The starting design is an antibody Fv that sits against a mostly helical face of the tellurite resistance protein TerB from Prevotellaceae.

Target sequence: MEKIIQVVRLMAKTGLFFASVDGIYQERERQYINDYVSGIEQIGDITPELKGEVYGTLNRKFTLDEIISDTRNLLDGFHEMERLSILKGIRSFITKVMNADGHVHPLEHENYKLWKLAFGLQ

Starting design: VH: EVQLVQSGAEVKKPGSSVKVSCKASGYTSTNSFFHWVRQAPGQSLEWIGYIYSPLGYSDYNQKFKNRATLTVDNPTNTAYMELSSLRSEDTAFYYCVNVAGRGPYWGQGTLVTVSS VL: DIQLTQSPSTLSASVGDRVTITCRASESVDDDGLKALTWFQQKPGKAPKLLMYATSNLGSGVPSRFSGSGSGTEFTLTISSLQPDDFATYYCQQENFNPWSFGQGTKVEVK

Backbone model:
Amino acid sequence: MEKIIQVVRLMAKTGLFFASVDGIYQERERQYINDYVSGIEQIGDITPELKGEVYGTLNRKFTLDEIISDTRNLLDGFHEMERLSILKGIRSFITKVMNADGHVHPLEHENYKLWKLAFGLQ
Amino acid sequence: EVQLVQSGAEVKKPGSSVKVSCKASGYTSTNSFFHWVRQAPGQSLEWIGYIYSPLGYSDYNQKFKNRATLTVDNPTNTAYMELSSLRSEDTAFYYCVNVAGRGPYWGQGTLVTVSS
Amino acid sequence: DIQLTQSPSTLSASVGDRVTITCRASESVDDDGLKALTWFQQKPGKAPKLLMYATSNLGSGVPSRFSGSGSGTEFTLTISSLQPDDFATYYCQQENFNPWSFGQGTKVEVK
Repeated sequence: MEKIIQVVRLMAKTGLFFASVDGIYQERERQYINDYVSGIEQIGDITPELKGEVYGTLNRKFTLDEIISDTRNLLDGFHEMERLSILKGIRSFITKVMNADGHVHPLEHENYKLWKLAFGLQ
Repeated sequence: EVQLVQSGAEVKKPGSSVKVSCKASGYTSTNSFFHWVRQAPGQSLEWIGYIYSPLGYSDYNQKFKNRATLTVDNPTNTAYMELSSLRSEDTAFYYCVNVAGRGPYWGQGTLVTVSS
Repeated sequence: DIQLTQSPSTLSASVGDRVTITCRASESVDDDGLKALTWFQQKPGKAPKLLMYATSNLGSGVPSRFSGSGSGTEFTLTISSLQPDDFATYYCQQENFNPWSFGQGTKVEVK
């Protein structure tokens, strides 16, 4: 339960960060939020409190630094053997969010490259 | 609109070092990347590396990793590229490239000439 | 390392001509669906200028006569009707894999 909430929060923050560049991608942000909330509702066990926390989280901007730090904190809760698999899953999610409308902004791409470097992915 | 102003041309002897500066102005950024790219006269472009200005994270082309050092002075928003153990084949225009906001933005270039 | 080879190296053209430049990579530059091939324009004595990013997107202020396409190992830049301002050298770049690399350039000259 606690790990699920941590994962849900991290993915919400990560997706919004990579979906947005200075507010230019407002439609991508809206679509991401709607798709993400719909996805977590299909899992079940999602309380109104958790849903409210996700929407509250999505109401502010995040830095790449914060995303990297939160990802490291999540990984610390998993065995070393699982960490690469989790990182590859997060990477796949990031690239799907960035590619949602076929328009990857240069700054989004730079942020993704730094995110990969921070976790030793290439 | 971001503007990048680089330090002036330099003439160096083989074996010495050079440090090129790149001052960015015209924006406030907490999320920007400074790349360094060089171009030998009449040749194509070659990527040296980048530094992420808020935290100093960097990555380098392996060719330069042991000779190039990238730094940023955040208060002045100035990036620096230092290249050591210079050789004649290091003669090139050195460009800084800033990726922030609506970038990329290119500096005017700095000619570094390495000759005996 | 991924090497980018442009063709042709030099192209003579007249105003109004359709111009196509090819960039071929020694291996796929696709990173999980991200097509991060960039095109730059450079005039003598000037820094390069962003022309296309993410294969097919125009840089800020770039006229719609420029277009880009491709995936994997083969990419093209097209100028539908060459203008006087378009005589320059063009470079492709891949940014997905370290070291990030550039093509050798294509010089577009007046015929």

Numbering is sequential along each chain. Every structure and outcome here comes from prediction, with nothing measured in an assay.

The heavy chain lies along the target's Leu107 to Leu117 stretch. Heavy-chain Phe33 rests against Leu107, Glu110, Asn111 and Leu114, with heavy-chain His35 and Val99 also meeting Glu110. Alongside, light-chain CDR-L1 covers the target's Thr95 and Tyr112, and light-chain Asp31 forms salt bridges with Arg91 and Lys116.

The first round changes heavy-chain Phe33 to Leu and light-chain Gly33 to Ala, and is predicted to impair binding severely. The variant has no reliable pose. Leucine may not fill the space the ring occupied, and an added methyl could disturb the glycine's backbone hydrogen bond to target Asn99. Either substitution could be responsible, and the starting design remains the baseline.

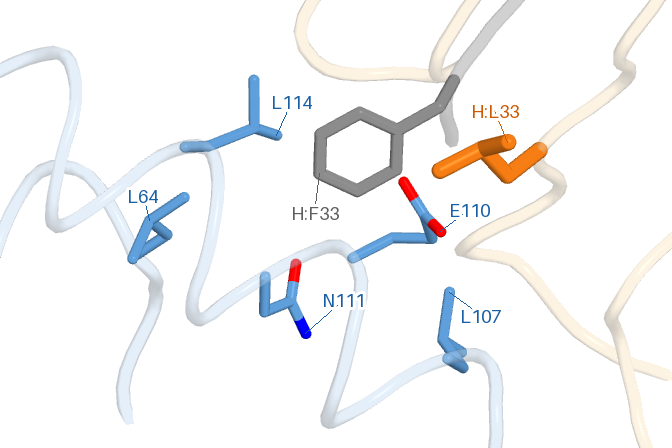
Heavy-chain Phe33 to Leu near Leu107, Glu110, Asn111 and Leu114, with the old side chain gray, the new one orange and target residues blue. In every panel, a dashed line is a polar contact in that particular model; some don't hold up in repeat predictions, and the text doesn't count them.

Round two combines heavy-chain Ala100 to Asn with light-chain Asn96 to Thr, giving a better predicted binder. Thr96 packs against target His109 where the asparagine made a hydrogen bond, while Asn100 only grazes His105 and Leu107. Heavy-chain Gly101 gains a backbone hydrogen bond to His105 and light-chain Leu34 reaches Met98 and Val104, although hydrogen bonds to Asn111 and Thr95 go. The benefit may lie in this resettling of the loops, and both substitutions enter the baseline.

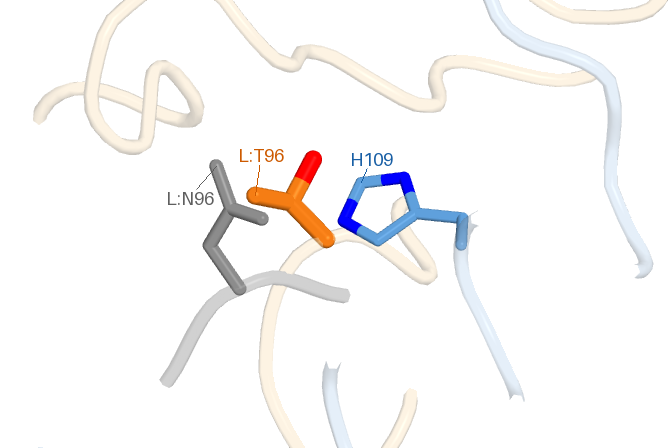
Light-chain Asn96 to Thr beside target His109.

In round three, light-chain Asn98 to Thr makes a far poorer predicted binder. The asparagine, in CDR-L3, hydrogen-bonds to target Lys113 and lies against it. Threonine is shorter and branches near the backbone, so it may fail to present an oxygen to the lysine, though no dependable pose is available to confirm that. Asn98 stays.

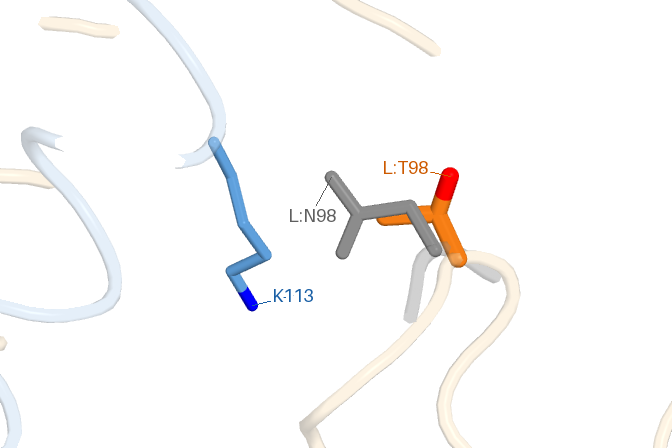
Light-chain Asn98 to Thr beside target Lys113.

Round four, heavy-chain His35 to Arg with light-chain Asp31 to Val, is predicted to impair binding badly and is set aside. The complex cannot be placed with confidence. Arginine complements target Glu110 in charge but may be too long for the spot where histidine hydrogen-bonds to it, and valine cannot keep the aspartate's salt bridge to Lys116. The two effects cannot be separated.

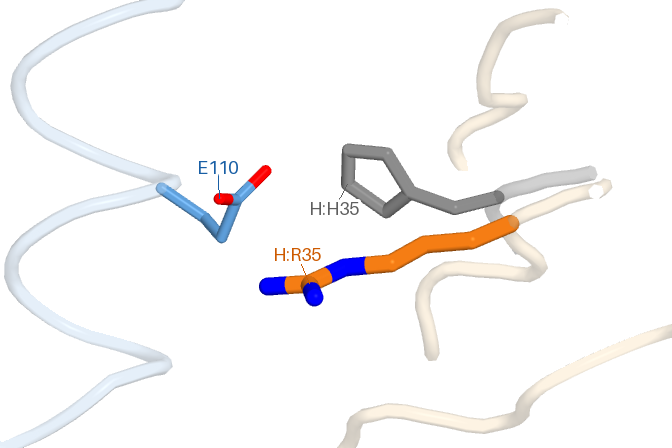
Heavy-chain His35 to Arg near target Glu110, with the variant laid onto the earlier pose.

Heavy-chain Val99 to Trp, in round five, also yields a much poorer predicted binder. This CDR-H3 valine fits against the target's Pro106, Leu107 and Glu110. With tryptophan no convincing pose emerges, probably because the indole is too bulky for the space, so the baseline keeps valine.

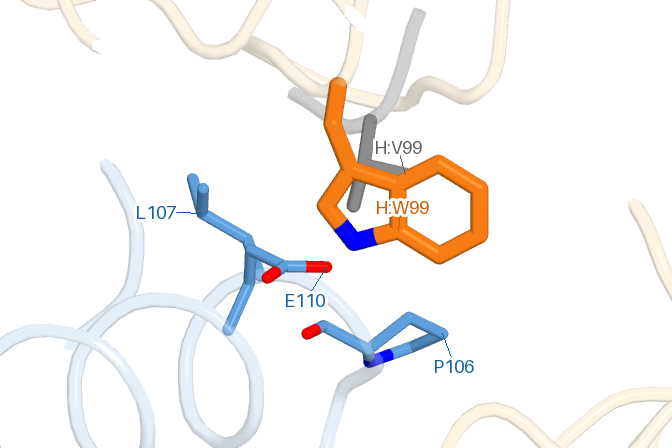
Heavy-chain Val99 to Trp near target Pro106, Leu107 and Glu110.

Round six changes heavy-chain Leu55 to Thr and is predicted to improve binding. The CDR-H2 leucine pressed against target Asp65, whereas threonine hardly reaches it. Withdrawing a hydrophobic group from a carboxylate plausibly leaves the charge better solvated. Heavy-chain Asn31 also gains contact with Leu107, while light-chain Leu34 slips off Thr95. Thr55 is carried forward.

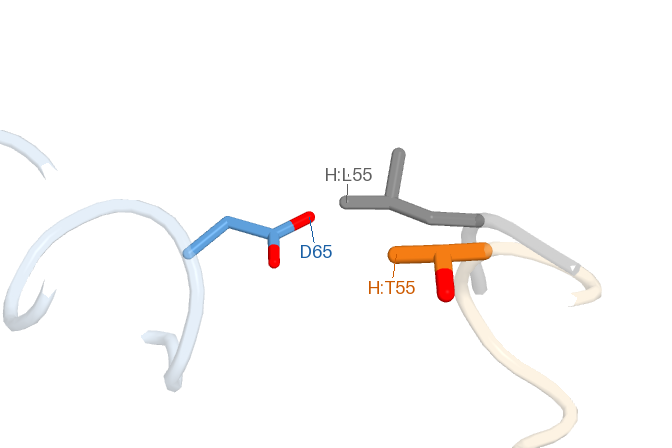
Heavy-chain Leu55 to Thr beside target Asp65.

In round seven, light-chain Asn98 to Asp leaves predicted binding about the same. The hydrogen bond to target Lys113 becomes a salt bridge, but light-chain Asp32 loses one with Arg91, among other small shifts. Aspartate has the shape of asparagine, so set beside the threonine result, geometry seems to matter more here than charge. The baseline is unchanged.

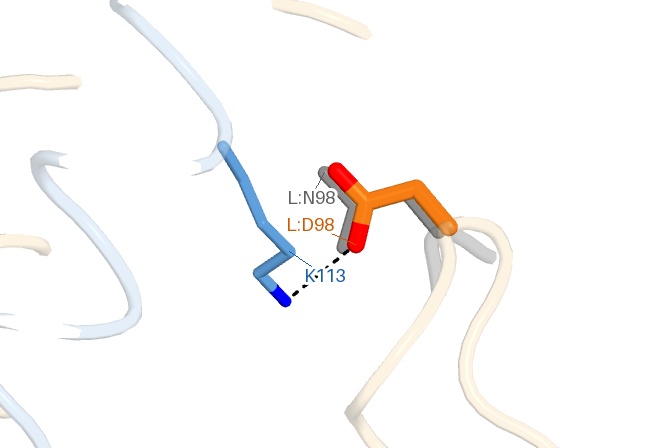
Light-chain Asn98 to Asp beside target Lys113.

Round eight, heavy-chain Gly101 to Pro, produces a better predicted binder and a new baseline. Proline preserves the backbone hydrogen bond to target His105, and its ring adds packing against Asp22 and Leu107. It may also stiffen CDR-H3 in a useful conformation. Across the interface, light-chain Asp31 takes over the bonds to Arg91 and Tyr112 from its neighbor Asp32.

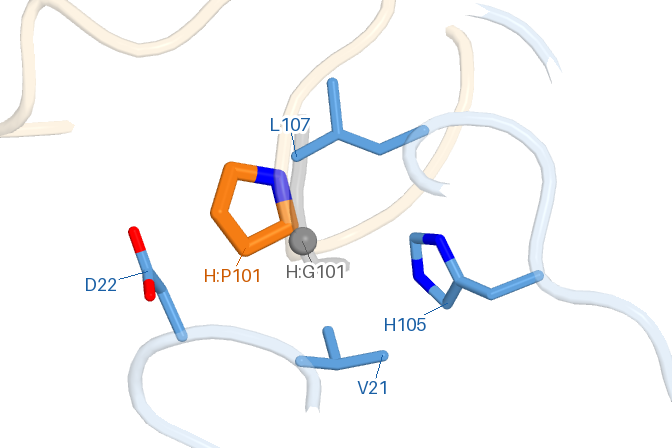
Heavy-chain Gly101 to Pro among target Val21, Asp22, His105 and Leu107.

Round nine pairs heavy-chain Pro54 to Gly with light-chain Ala36 to Met, and is predicted to improve binding. Alanine scarcely reached target His109, but the long, flexible methionine lies against both His109 and Val104. Position 54 has no lasting contact either way, though glycine could relax CDR-H2, and heavy-chain Asn31 regains Leu107 and Asn111. The new packing is the more visible explanation, but neither substitution is tested alone. Both are kept.

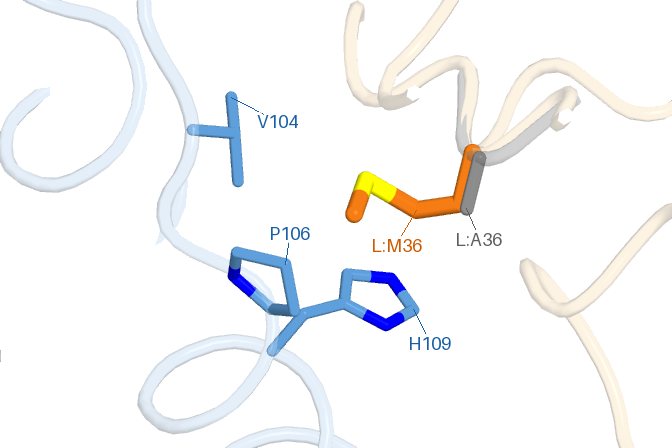
Light-chain Ala36 to Met near target Val104, Pro106 and His109.

Light-chain Leu34 to Phe and Glu95 to Gln, together in round ten, make little difference to predicted binding and are not adopted. Phenylalanine covers the same target patch as leucine (Thr95, Asn99, Val104, His109 and Tyr112) and adds Met98. Position 95 holds Lys113 through its backbone, which glutamine does equally well. Light-chain Asp31 loses Arg91 and Tyr112 while Asp32 gains Tyr112 and Lys116, so the exchanges may cancel.

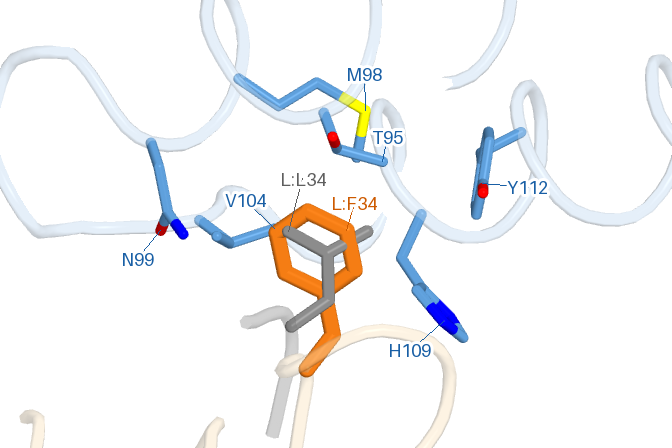
Light-chain Leu34 to Phe among target Thr95, Met98, Asn99, Val104, His109 and Tyr112.

Round eleven makes light-chain Gly33 to Asp and Met36 to Leu, and the result is a poorer predicted binder. Asp33 finds a salt bridge with target Lys96 but gives up the backbone hydrogen bond to Asn99, and leucine keeps His109 without reaching Val104. The new charge pair apparently does not repay those losses, and the baseline stands.

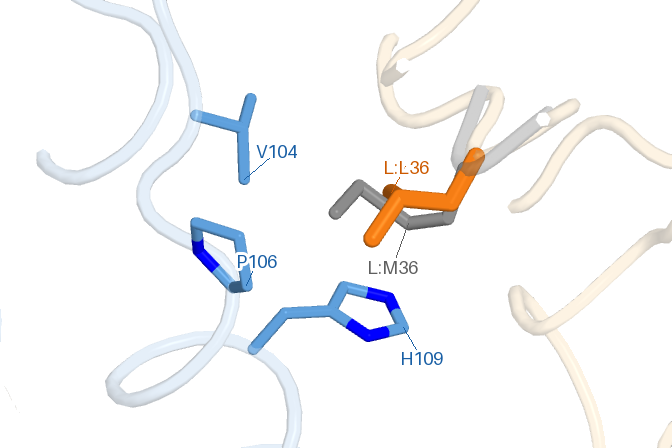
Light-chain Met36 to Leu near target Val104, Pro106 and His109.

In round twelve, heavy-chain Arg102 to Tyr has essentially no effect on predicted binding. Neither side chain engages the target steadily, which fits the outcome, although neighboring Pro101 loses its contact with target Asp22. Arg102 is retained.

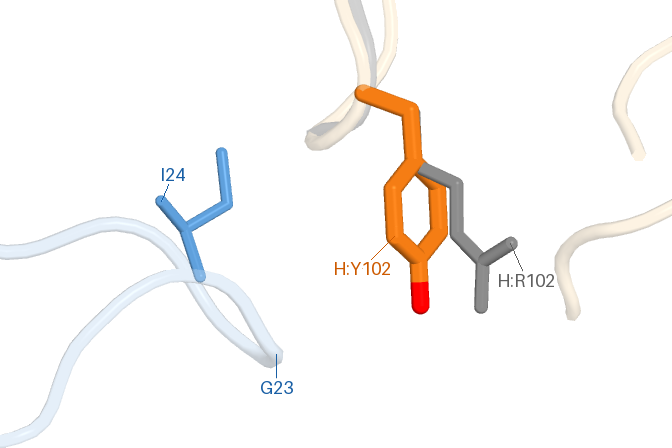
Heavy-chain Arg102 to Tyr, with target Gly23 and Ile24.

Round thirteen, heavy-chain Val99 to Ser with light-chain Asp31 to Ala, is predicted to impair binding sharply and is discarded. Serine leaves target Pro106 and only brushes Leu107 and Glu110. Alanine forfeits the salt bridges to Arg91 and Lys116 along with the hold on Tyr112. Both chains lose contacts at once, so the damage cannot be apportioned.

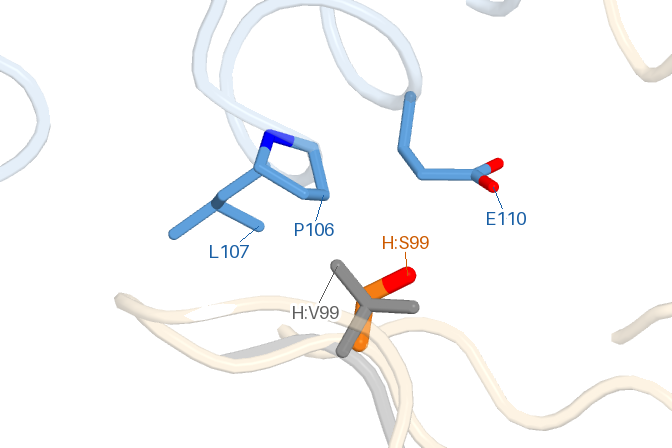
Heavy-chain Val99 to Ser near target Pro106, Leu107 and Glu110.

Heavy-chain Val99 to Phe and Pro101 to Asn give a poorer predicted binder in round fourteen. Phenylalanine still meets target Pro106 and Glu110, and asparagine still meets Asp22, but both lose Leu107, and the backbone hydrogen bond to His105 disappears. CDR-H3 seems to seat less well with this pair, so the baseline keeps valine and proline.

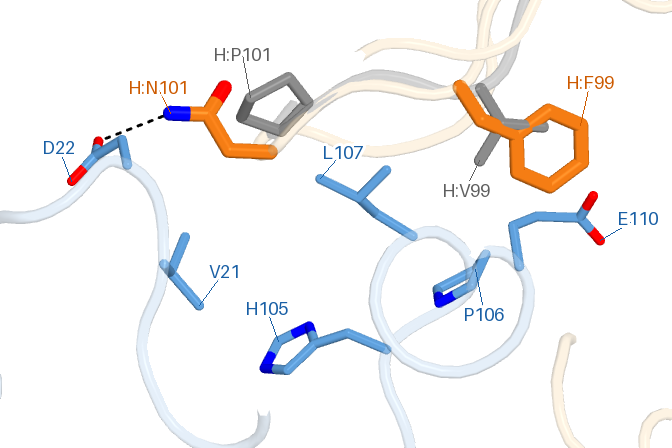
Heavy-chain Val99 to Phe and Pro101 to Asn near target Asp22, His105, Pro106, Leu107 and Glu110.

Round fifteen joins light-chain Asp32 to Tyr with Met36 to Leu, is predicted to impair binding, and is not carried forward. Tyrosine trades the hydrogen bond to target Thr95 for one to Arg91 and packs against both, while light-chain Asp31 loses its salt bridge to that arginine. Leu36 retains Val104 and His109 this time. Weaker charge pairing could explain the result, but a cost from the leucine cannot be excluded.

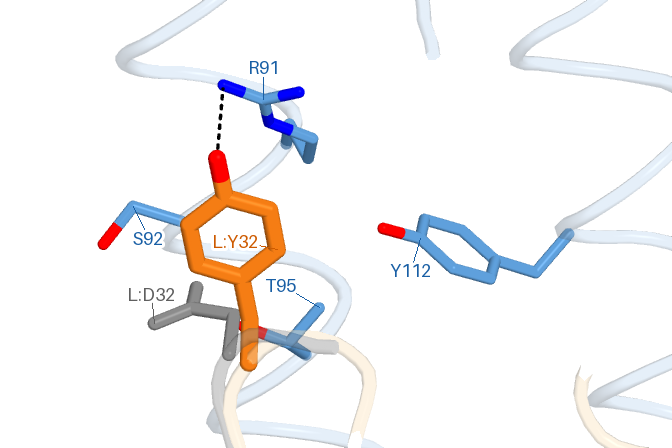
Light-chain Asp32 to Tyr near target Arg91, Ser92, Thr95 and Tyr112.

With heavy-chain Tyr57 to Phe in round sixteen, predicted binding holds roughly level. Either ring rests on the target's Leu114 and Leu117, suggesting that the hydroxyl contributes little. The baseline keeps tyrosine.

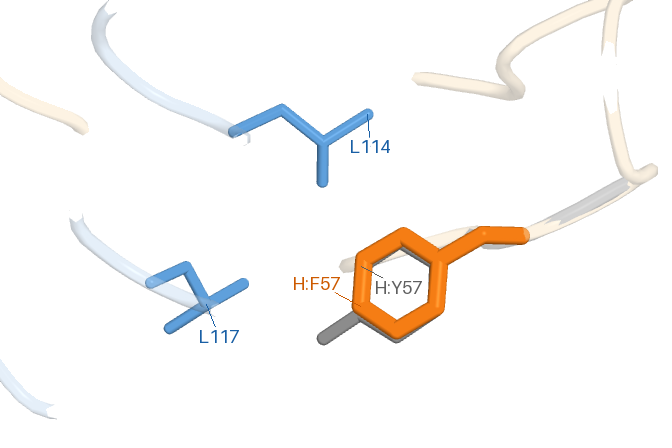
Heavy-chain Tyr57 to Phe beside target Leu114 and Leu117.

Round seventeen changes heavy-chain Asn31 to Thr and Phe33 to Met, making a far poorer predicted binder. The pose shifts: Thr31 leaves target Leu107 and Asn111 for Leu64 and Asp65, and Met33 keeps only Leu114 of the ring's partners while picking up Leu117. Heavy-chain His35 loses its hydrogen bond to Glu110, and Tyr57 comes off both leucines. The ring may help fix the heavy chain's position, though Thr31 could share the blame. Neither is kept.

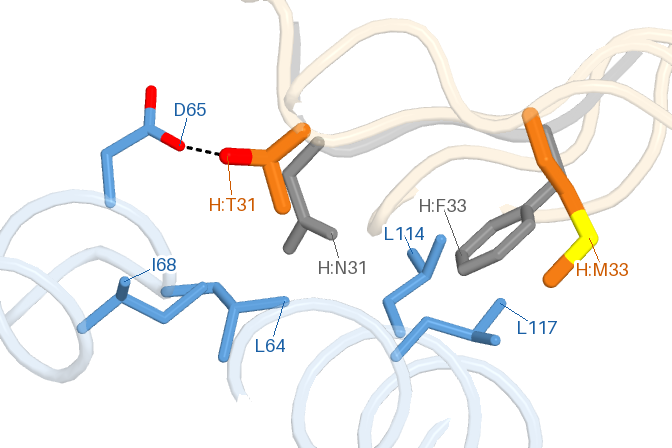
Heavy-chain Asn31 to Thr and Phe33 to Met near target Leu64, Asp65, Leu114 and Leu117, with the old binder laid onto the new pose.

The best design is therefore the baseline from round nine, a far better predicted binder than the start, with a confidently modelled interface. It carries heavy-chain Gly54, Thr55, Asn100 and Pro101, and light-chain Met36 and Thr96.

Final design: VH: EVQLVQSGAEVKKPGSSVKVSCKASGYTSTNSFFHWVRQAPGQSLEWIGYIYSGTGYSDYNQKFKNRATLTVDNPTNTAYMELSSLRSEDTAFYYCVNVNPRGPYWGQGTLVTVSS VL: DIQLTQSPSTLSASVGDRVTITCRASESVDDDGLKMLTWFQQKPGKAPKLLMYATSNLGSGVPSRFSGSGSGTEFTLTISSLQPDDFATYYCQQETFNPWSFGQGTKVEVK

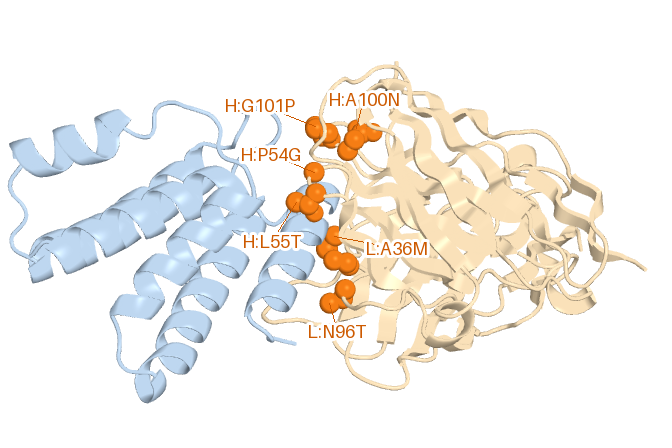
The whole final complex, with the target pale blue, the binder pale orange and the side chains that differ from the start as orange spheres.

Against this target, the predictions favor close-fitting nonpolar side chains around Leu107, Leu114 and Leu117: aromatic rings at heavy-chain 33 and 57, a compact valine at 99, and a proline at 101 that keeps the backbone bond to His105. They also favor heavy-chain His35 facing Glu110, and a small polar residue over leucine at heavy-chain 55, beside Asp65.

On the light chain, the preferred pattern is aspartates at 31 and 32 near the target's Arg91, Lys116 and Thr95, glycine at 33 for Asn99, leucine or phenylalanine at 34 and methionine at 36 over Val104 and His109, and asparagine or aspartate at 98 for Lys113. Several of these preferences rest on paired substitutions and are correspondingly less certain. The clearest things to avoid are tryptophan at heavy-chain 99 and threonine at light-chain 98, and a new salt bridge does not by itself make a better predicted binder.